# Side-chain replacements in a nanobody modelled against a HicB-like antitoxin

The surface that the nanobody covers joins a patch of β-strands, with their adjoining loops, to the face of a helix. It offers small and nonpolar side chains, exposed backbone and several acidic groups. The target is a HicB-like antitoxin domain-containing protein from Chloroflexota, and the binder is a 115-residue VHH.

Target sequence: MTFSGVRARKAMTDDERERLIQEIVARPYRKVISGDDMEGYLAEAPELPGCVTAGATVDEALEMLRDAMEGWIECALAAGDPIPEPEATCA

Starting binder sequence: QVQLQESGGGLVQAGGSLRLSCAVSGITSPPNIMYWYRQAPGKQRELVAIITKDGIAFYADSAKGRFTISRDNTKNTVYLQMDNLKPEDTAVYYCNAFYRKRYYWGQGTQVTVSS

Here is the predicted structure of the unmutated complex.
């Protein structure tokens, strides 16, 4: 079984792809939230370039970010692009 | 199929204004989030502004106070009003939508600000 770092030579089923997406999104990617209750919140996953969302509350912004990360990962898998690993720089 | 079409780009003198539009077709509900990005030659694409379907907006620092994002959910169109334009705003501007867990991109519209 070789999913990470290797281009798929055969098609995955929809179920296999979804399981892989859920496995990858569960990795400890950094999530950065900024904003306030008056103006709303911005959420981003900086290790996944371009993965940015927003919401009226922190919870909404995070829920939207998870959906965006899933979409980002799905797009990378479909293109055969490498998926960045979470950085080991939590301080 | 979801399609995004930008319009409103062009050549403008510094201090001038432009209004970009992006029409979204092939959808059955308003996209959750609409974005404007831009990319200048030799630079990475950068976020300019975000708007949720409820109208919550955020701006990059370079756009704050000069640019306004808005949307009309009945027309499925997002706008970027750009005022007090500077030569450093010269770039291709891309519309982007997050719809049903997927990203969709327009083909871009050129904005050129001369001094």
């Amino acid at each position: 079984m070789t999913f990470s770092g290797v281009r798929a030579r055969k098609a995955m089923t929809d179920d296999e792809r979804e399981r892989l997406i859920q496995e990858i999104v569960a990795r400890p990617y950094r999530k950065v939230i900024s904003g306030d209750d008056m103006e709303g919140y911005l959420a981003e996953a900086p290790e996944l370039p371009g993965c940015v969302t927003a919401g009226a509350t922190v919870d909404e912004a995070l829920e939207m970010l998870r959906d965006a990360m899933e979409g980002w990962i799905e797009c990378a898998l479909a293109a055969g692009d490498p998926i960045p690993e979470p950085e080991a720089t939590c301080a | 199929q979801v399609q995004l079409q930008e319009s409103g780009g062009g050549l403008v003198q510094a201090g001038g204004s432009l209004r970009l539009s992006c029409a979204v077709s092939g959808i059955t509900s308003p996209p959750n989030i609409m974005y404007w990005y831009r990319q200048a030659p030799g630079k990475q694409r950068e976020l300019v502004a975000i708007i949720t379907k409820d109208g919550i907006a955020f701006y990059a620092d370079s756009a704050k106070g000069r640019f306004t994002i808005s949307r009309d959910n009945t027309k499925n169109t997002v706008y970027l009003q750009m005022d007090n334009l500077k030569p450093e705003d010269t770039a291709v501007y891309y519309c982007n939508a997050f719809y049903r867990k997927r990203y969709y991109w327009g083909q871009g519209t050129q904005v050129t600000v001369s001094s």

Nothing here is measured: all structures and all effects on binding are a model's predictions. Residues are numbered sequentially along each chain, not by an antibody scheme. Each design makes one replacement in the parent, the best binder sequence up to that point.

Design 1. Glycine stands in place of Tyr35 in the binder's CDR1. Of the parent and this variant, the parent is predicted to bind better. The tyrosine rests against the target's Val52 and hydrogen-bonds to its backbone. Glycine has no side chain to do either, which probably explains why the variant cannot be placed reliably on the target.

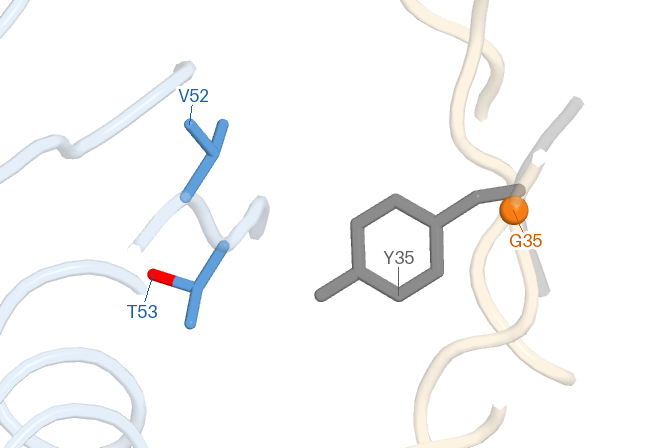
Glycine in place of Tyr35, near target Val52 and Thr53, with the old side chain gray, the new residue orange and the target's residues blue. Each close-up shows one of several predicted models, with close polar atoms joined by dashes; the text goes by what most predictions agree on, which may be fewer bonds.

Design 2. With alanine in place of Phe58 in CDR2, the modelled complex binds less tightly than the parent's. The phenyl ring covers target Gly40, Tyr41, Leu42 and Ala54, spanning loop and strand residues. A methyl group would leave most of that patch bare, and the variant's binding position is uncertain.

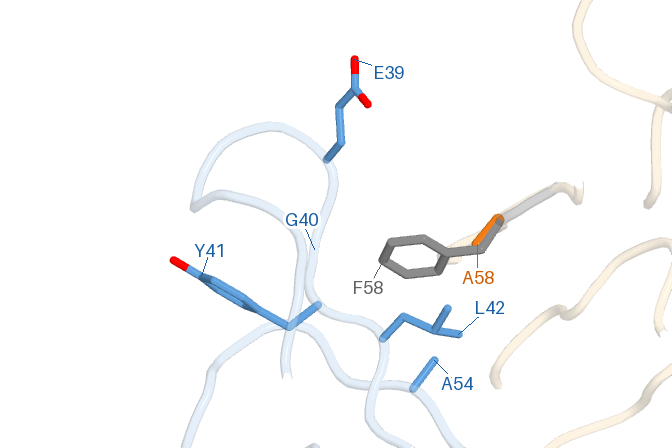
Alanine in place of Phe58, laid onto the parent's pose, with target Gly40, Tyr41, Leu42 and Ala54.

Design 3. Incorporating alanine in place of Lys101 in CDR3 is predicted to reduce affinity. The lysine lies along Asp67 of the target helix and forms salt bridges with Asp67 and Glu70. Alanine has neither the reach nor the charge to serve this acidic patch, and no dependable complex emerges.

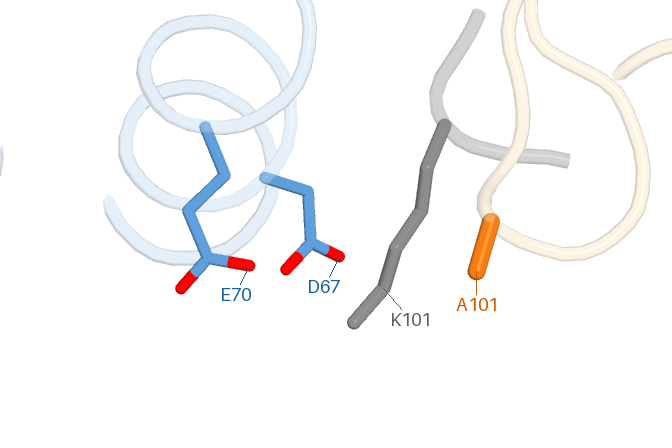
Alanine in place of Lys101, with target Asp67 and Glu70.

Design 4. For leucine in place of Ile33 in CDR1, expected binding is on par with the parent's. Isoleucine touches target Thr53, while leucine also reaches Ala54 and Met64. The binder's Ile50 meanwhile shifts from target Val52 to Thr53. The wider contact brings no clear benefit, and Ile33 stays.

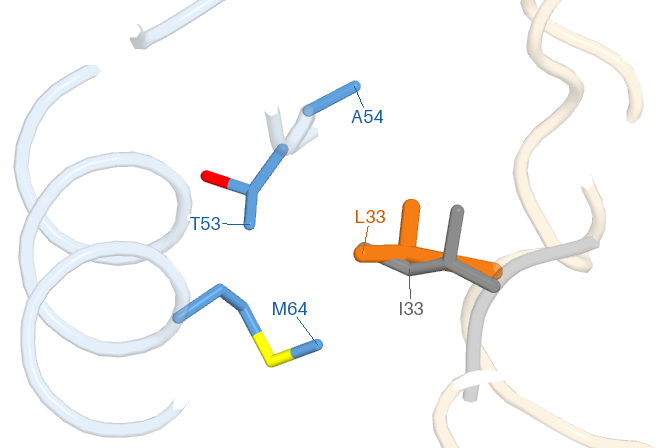
Leucine in place of Ile33, with target Thr53, Ala54 and Met64.

Design 5. Phenylalanine stands in place of Ile56 in CDR2. The parent is the better predicted binder of the two. Isoleucine sits against Ala56 in a target loop, whereas the variant has no well-defined position on the target. A rigid ring may fit this spot less well than a compact aliphatic group.

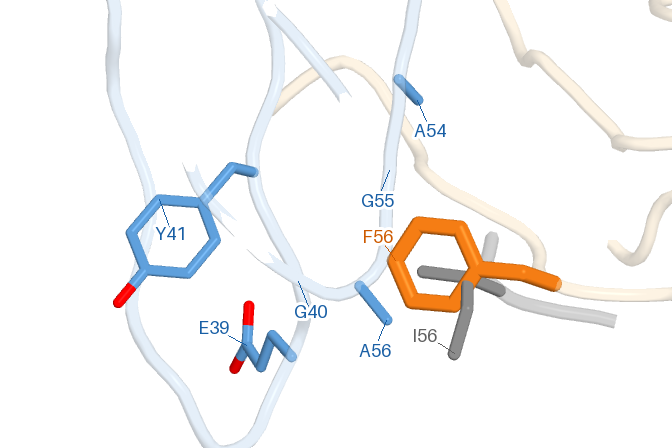
Phenylalanine in place of Ile56, with target Glu39 to Tyr41 and Ala54 to Ala56.

Design 6. With glutamate in place of Asn32 in CDR1, the complex is predicted to bind far more tightly than the parent's. Both side chains lie against Met64 of the target helix, and the only added contact is between binder Ile50 and target Thr53. These contacts do not explain so large a gain, and no salt bridge appears. This design becomes the parent.

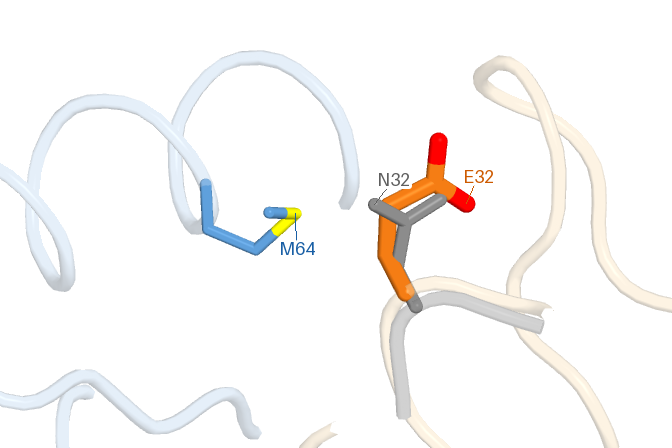
Glutamate in place of Asn32, with target Met64.

Design 7. Incorporating tryptophan in place of Ile56 sharply reduces predicted affinity. In the current parent, the isoleucine fits against target Gly55 and Ala56; with tryptophan, the arrangement of the complex is unresolved. Together with the phenylalanine result, this suggests that the site accommodates aromatic bulk poorly.

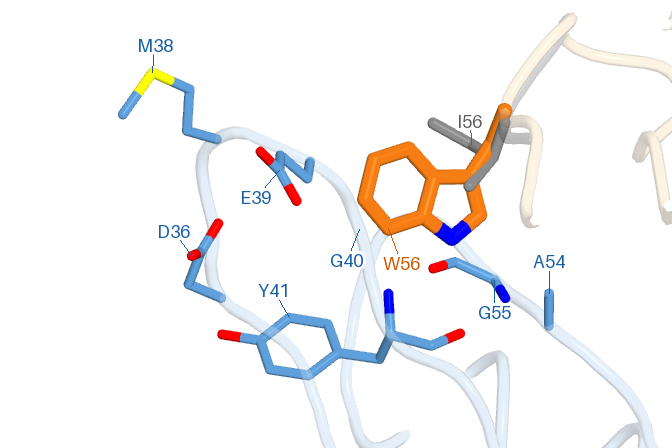
Tryptophan in place of Ile56, laid onto the parent's pose, with target Met38 to Tyr41, Ala54 and Gly55.

Design 8. For leucine in place of Phe58, binding is expected to match the parent's. Leucine keeps target Gly40, Tyr41 and Leu42 and trades Ala54 for Glu39. Among other small shifts, binder Ile50 picks up target Ala54, and binder Tyr103 leaves target Gly71. Set beside alanine, leucine suggests that position 58 needs nonpolar bulk but not necessarily a ring. Phe58 is retained.

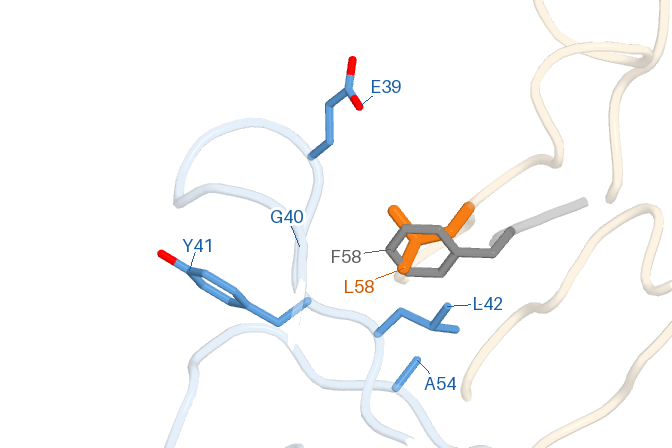
Leucine in place of Phe58, with target Glu39, Gly40, Tyr41, Leu42 and Ala54.

Design 9. Arginine stands in place of Glu32. Of the two sequences, the parent is by far the better predicted binder. The glutamate's contact with target Met64 gives way to a complex that cannot be modelled with confidence. Target Glu60 and Glu63 are nearby, so simple charge matching would favor arginine. Its greater size may be the obstacle, but the cause is not established.

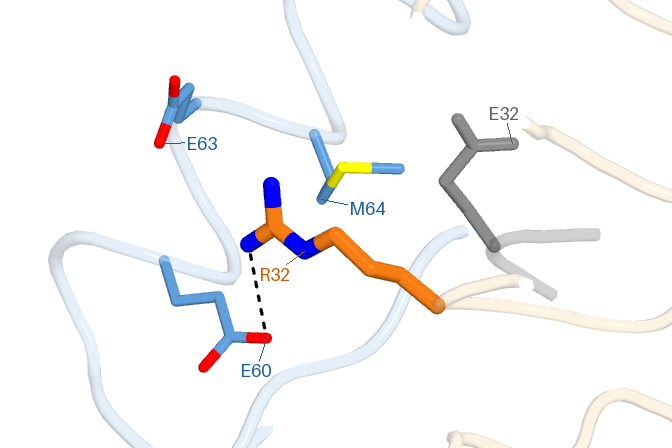
Arginine in place of Glu32, with target Glu60, Glu63 and Met64.

Design 10. With arginine in place of Lys101, the modelled complex binds about as tightly as the parent's. Lysine in this parent pairs with target Asp67. Arginine instead lies along Glu70 and forms salt bridges with Glu18, Glu70 and Glu74, while binder Tyr103 loses target Gly71. Either long cation appears to suit this acidic region, and additional salt bridges give no clear advantage. Lys101 remains.

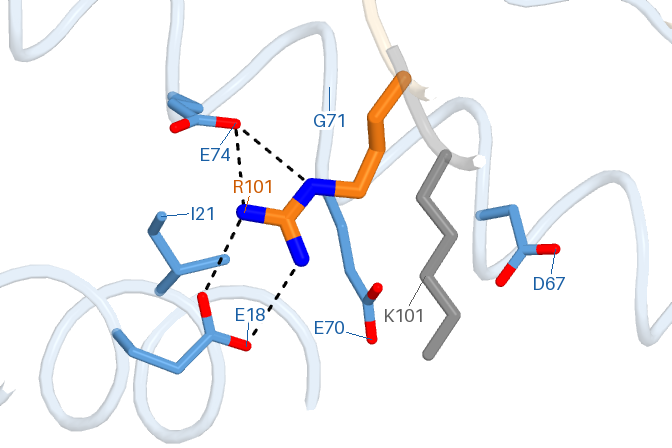
Arginine in place of Lys101, with target Glu18, Asp67, Glu70 and Glu74.

Design 11. Incorporating asparagine in place of Lys101 is predicted to reduce affinity greatly. The salt bridge to target Asp67 disappears, and the short, neutral amide only grazes Asp67, Glu70, Gly71 and Glu74. The neighboring binder residue, Arg102, also loses its salt bridge with target Glu74. The alanine, arginine and asparagine results together point to a need for length and positive charge, which polarity alone does not meet.

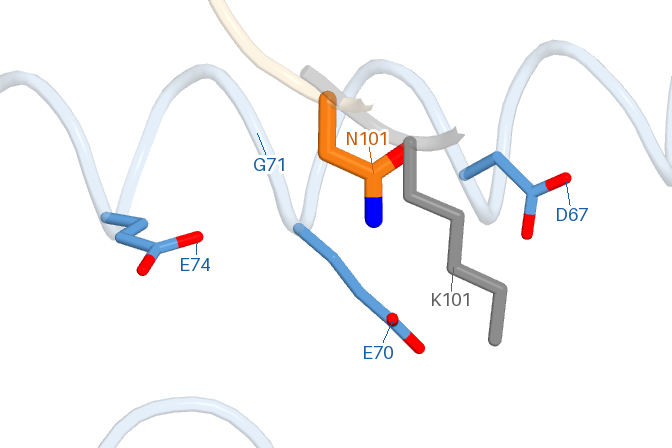
Asparagine in place of Lys101, with target Asp67, Glu70, Gly71 and Glu74.

Design 12. For arginine in place of Ile50 in CDR2, expected binding is much weaker than the parent's. Isoleucine nestles against Leu42, Val52 and Thr53 on the target's strands, and the variant finds no convincing position. Arginine would bring a large charged group into a mostly nonpolar contact, which is likely to be costly even on an acidic target.

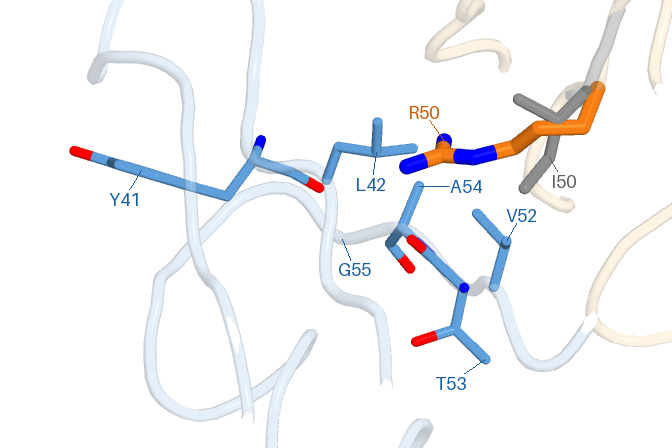
Arginine in place of Ile50, laid onto the parent's pose, with target Leu42, Val52, Thr53 and Ala54.

Design 13. Glutamate stands in place of Tyr103 in CDR3. Neither the variant nor the parent is clearly the better predicted binder. Tyrosine lies against Ala68, Gly71 and Trp72 of the target helix, whereas glutamate merely brushes target Gly50. The salt bridge from binder Arg102 to target Glu74 is lost too. The contacts do not show why these losses cost so little, and the replacement is not kept.

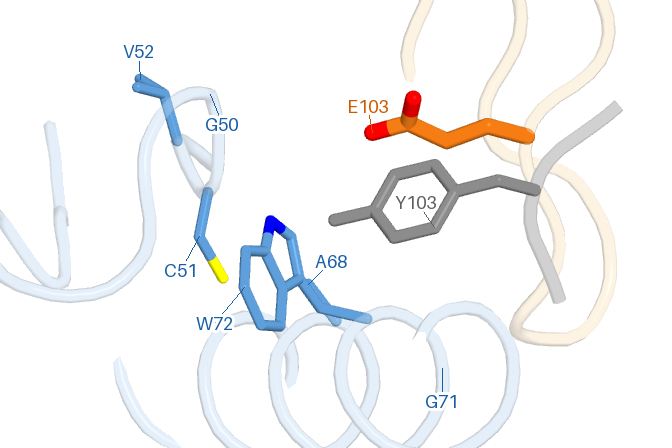
Glutamate in place of Tyr103, with target Gly50, Ala68, Gly71 and Trp72.

Design 14. With threonine in place of Tyr103, the complex is computed to bind about as tightly as the parent's. The short side chain gives up the tyrosine's hold on target Ala68, Gly71 and Trp72 and makes no persistent contact of its own. As with glutamate, the inference is that the tyrosine contributes little net binding. The parent is unchanged.

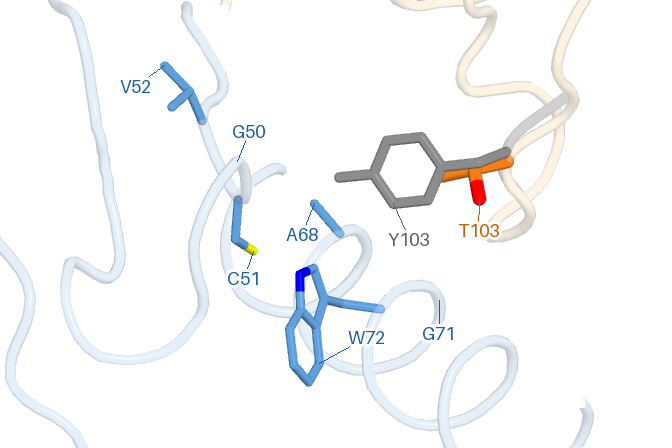
Threonine in place of Tyr103, with target Ala68, Gly71 and Trp72.

Design 15. Incorporating phenylalanine in place of Tyr103 is predicted to boost affinity. The ring stays against target Ala68 and Trp72, though it no longer touches Gly71. Tyrosine's hydroxyl may carry a burial cost that offsets the benefit of its ring. That would fit all the replacements here: removing both groups changes little, while removing only the hydroxyl helps. This design becomes the parent.

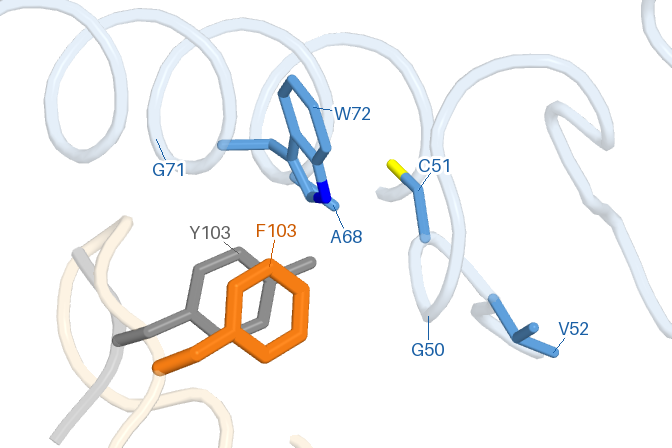
Phenylalanine in place of Tyr103, with target Ala68, Gly71 and Trp72.

Design 16. For glutamine in place of Tyr35, binding is expected to be weaker than the parent's. Glutamine only skims target Val52, and the hydrogen bond to its backbone is gone. Binder Phe103 moves from target Trp72 to Cys51, and binder Ile56 loses target Gly55. Considered with glycine, this suggests that the site depends on the tyrosine ring both to cover Val52 and to position the hydroxyl.

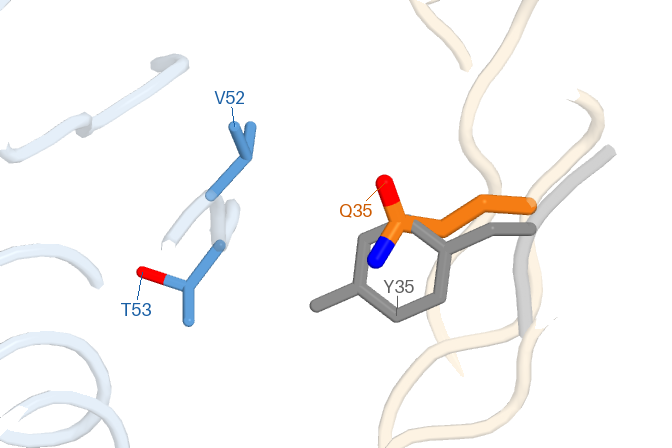
Glutamine in place of Tyr35, with target Val52 and Thr53.

Design 17. Tyrosine stands in place of Ile33. Between this variant and the parent, the prediction favors neither. Tyrosine keeps the isoleucine's contacts with target Thr53 and Met64, reaches Ala54 and hydrogen-bonds to the Ala54 backbone. Binder Tyr37 gains target Gly50, while binder Ile56 loses target Gly55. The new hydrogen bond may only repay the cost of displacing water. Ile33 again stays.

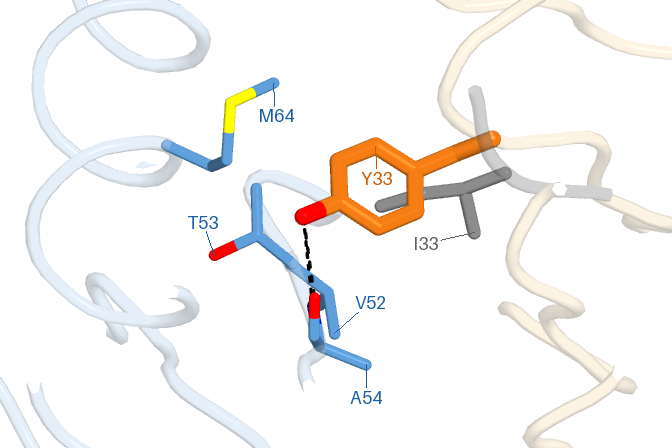
Tyrosine in place of Ile33, with target Val52, Thr53, Ala54 and Met64.

Design 18. With leucine in place of Phe98 in CDR3, the modelled complex binds more tightly than the parent's. Leucine retains target Asp67 and Ala68 but gives up Met64. Binder Lys101 now lies along target Glu70 and makes a backbone-to-backbone hydrogen bond with Gly71, and binder Arg102 switches its salt bridge from target Glu74 to Glu18. The smaller side chain may let CDR3 settle more closely onto the helix. This design becomes the parent.

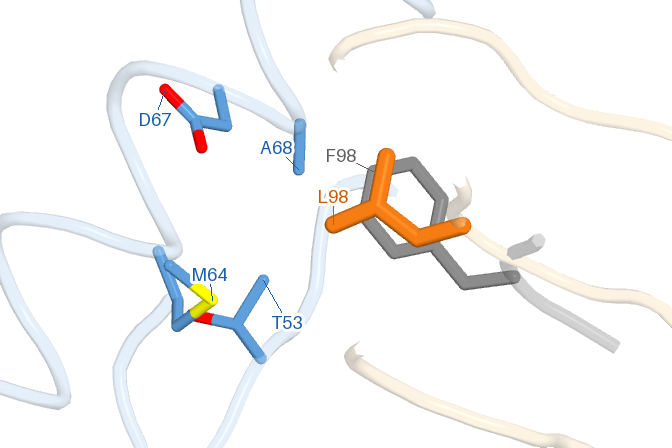
Leucine in place of Phe98, with target Met64, Asp67 and Ala68.

Design 19. Incorporating tyrosine in place of Leu98 greatly reduces predicted affinity. The ring reaches target Met64 and keeps Ala68 but loses Asp67. Binder Lys101 forfeits its side-chain contact and salt bridge with target Glu70, as well as its backbone hydrogen bond with Gly71. Binder Arg102 regains target Glu74 and binder Ile50 gains target Leu42, without making up the loss. Like phenylalanine, tyrosine seems too bulky for CDR3 to seat well, and its hydroxyl may add a further penalty.

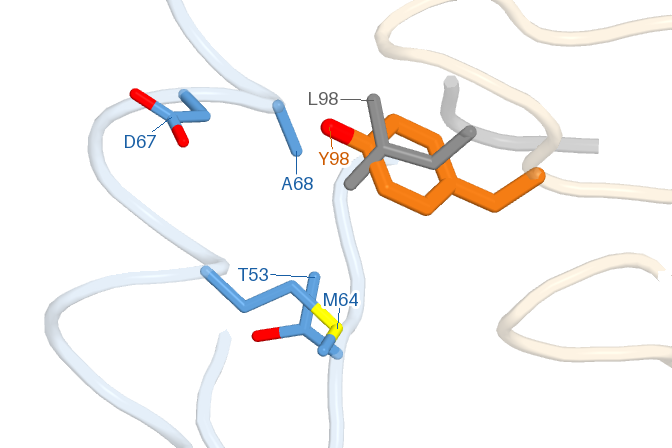
Tyrosine in place of Leu98, with target Met64, Asp67 and Ala68.

The best sequence overall is design 18, which carries glutamate in place of Asn32, leucine in place of Phe98 and phenylalanine in place of Tyr103. It is predicted to bind far better than the starting nanobody, and its interface is modelled with confidence.

Final binder sequence: QVQLQESGGGLVQAGGSLRLSCAVSGITSPPEIMYWYRQAPGKQRELVAIITKDGIAFYADSAKGRFTISRDNTKNTVYLQMDNLKPEDTAVYYCNALYRKRFYWGQGTQVTVSS

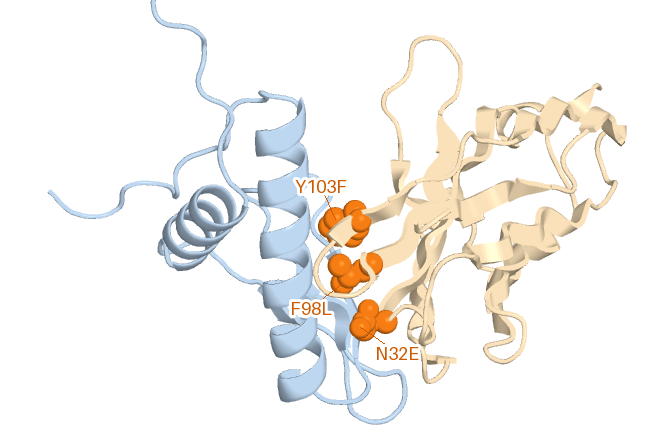
The whole final complex, with the target pale blue, the binder pale orange and the side chains that differ from the start as orange spheres.

On the target's strands and loops, the predictions favor close, largely nonpolar coverage. The binder needs tyrosine at 35 for target Val52 and its backbone, and phenylalanine or leucine at 58 over target Gly40 to Leu42. Isoleucine is preferred at 50 and 56, while position 33 accepts isoleucine, leucine or tyrosine about equally.

Along the target helix, they favor glutamate at binder position 32 beside Met64, although the reason is unclear. They also favor leucine at 98 against Asp67 and Ala68, a long cation at 101 facing the acidic residues around Glu70, and phenylalanine at 103 against Ala68 and Trp72.

The predictions argue against aromatic rings at binder positions 56 and 98, arginine at 32 or 50, short neutral residues at 101, glycine or glutamine at 35, and alanine at 58. Positive charge helps only where it suits the local surface, and additional contacts do not by themselves improve predicted binding.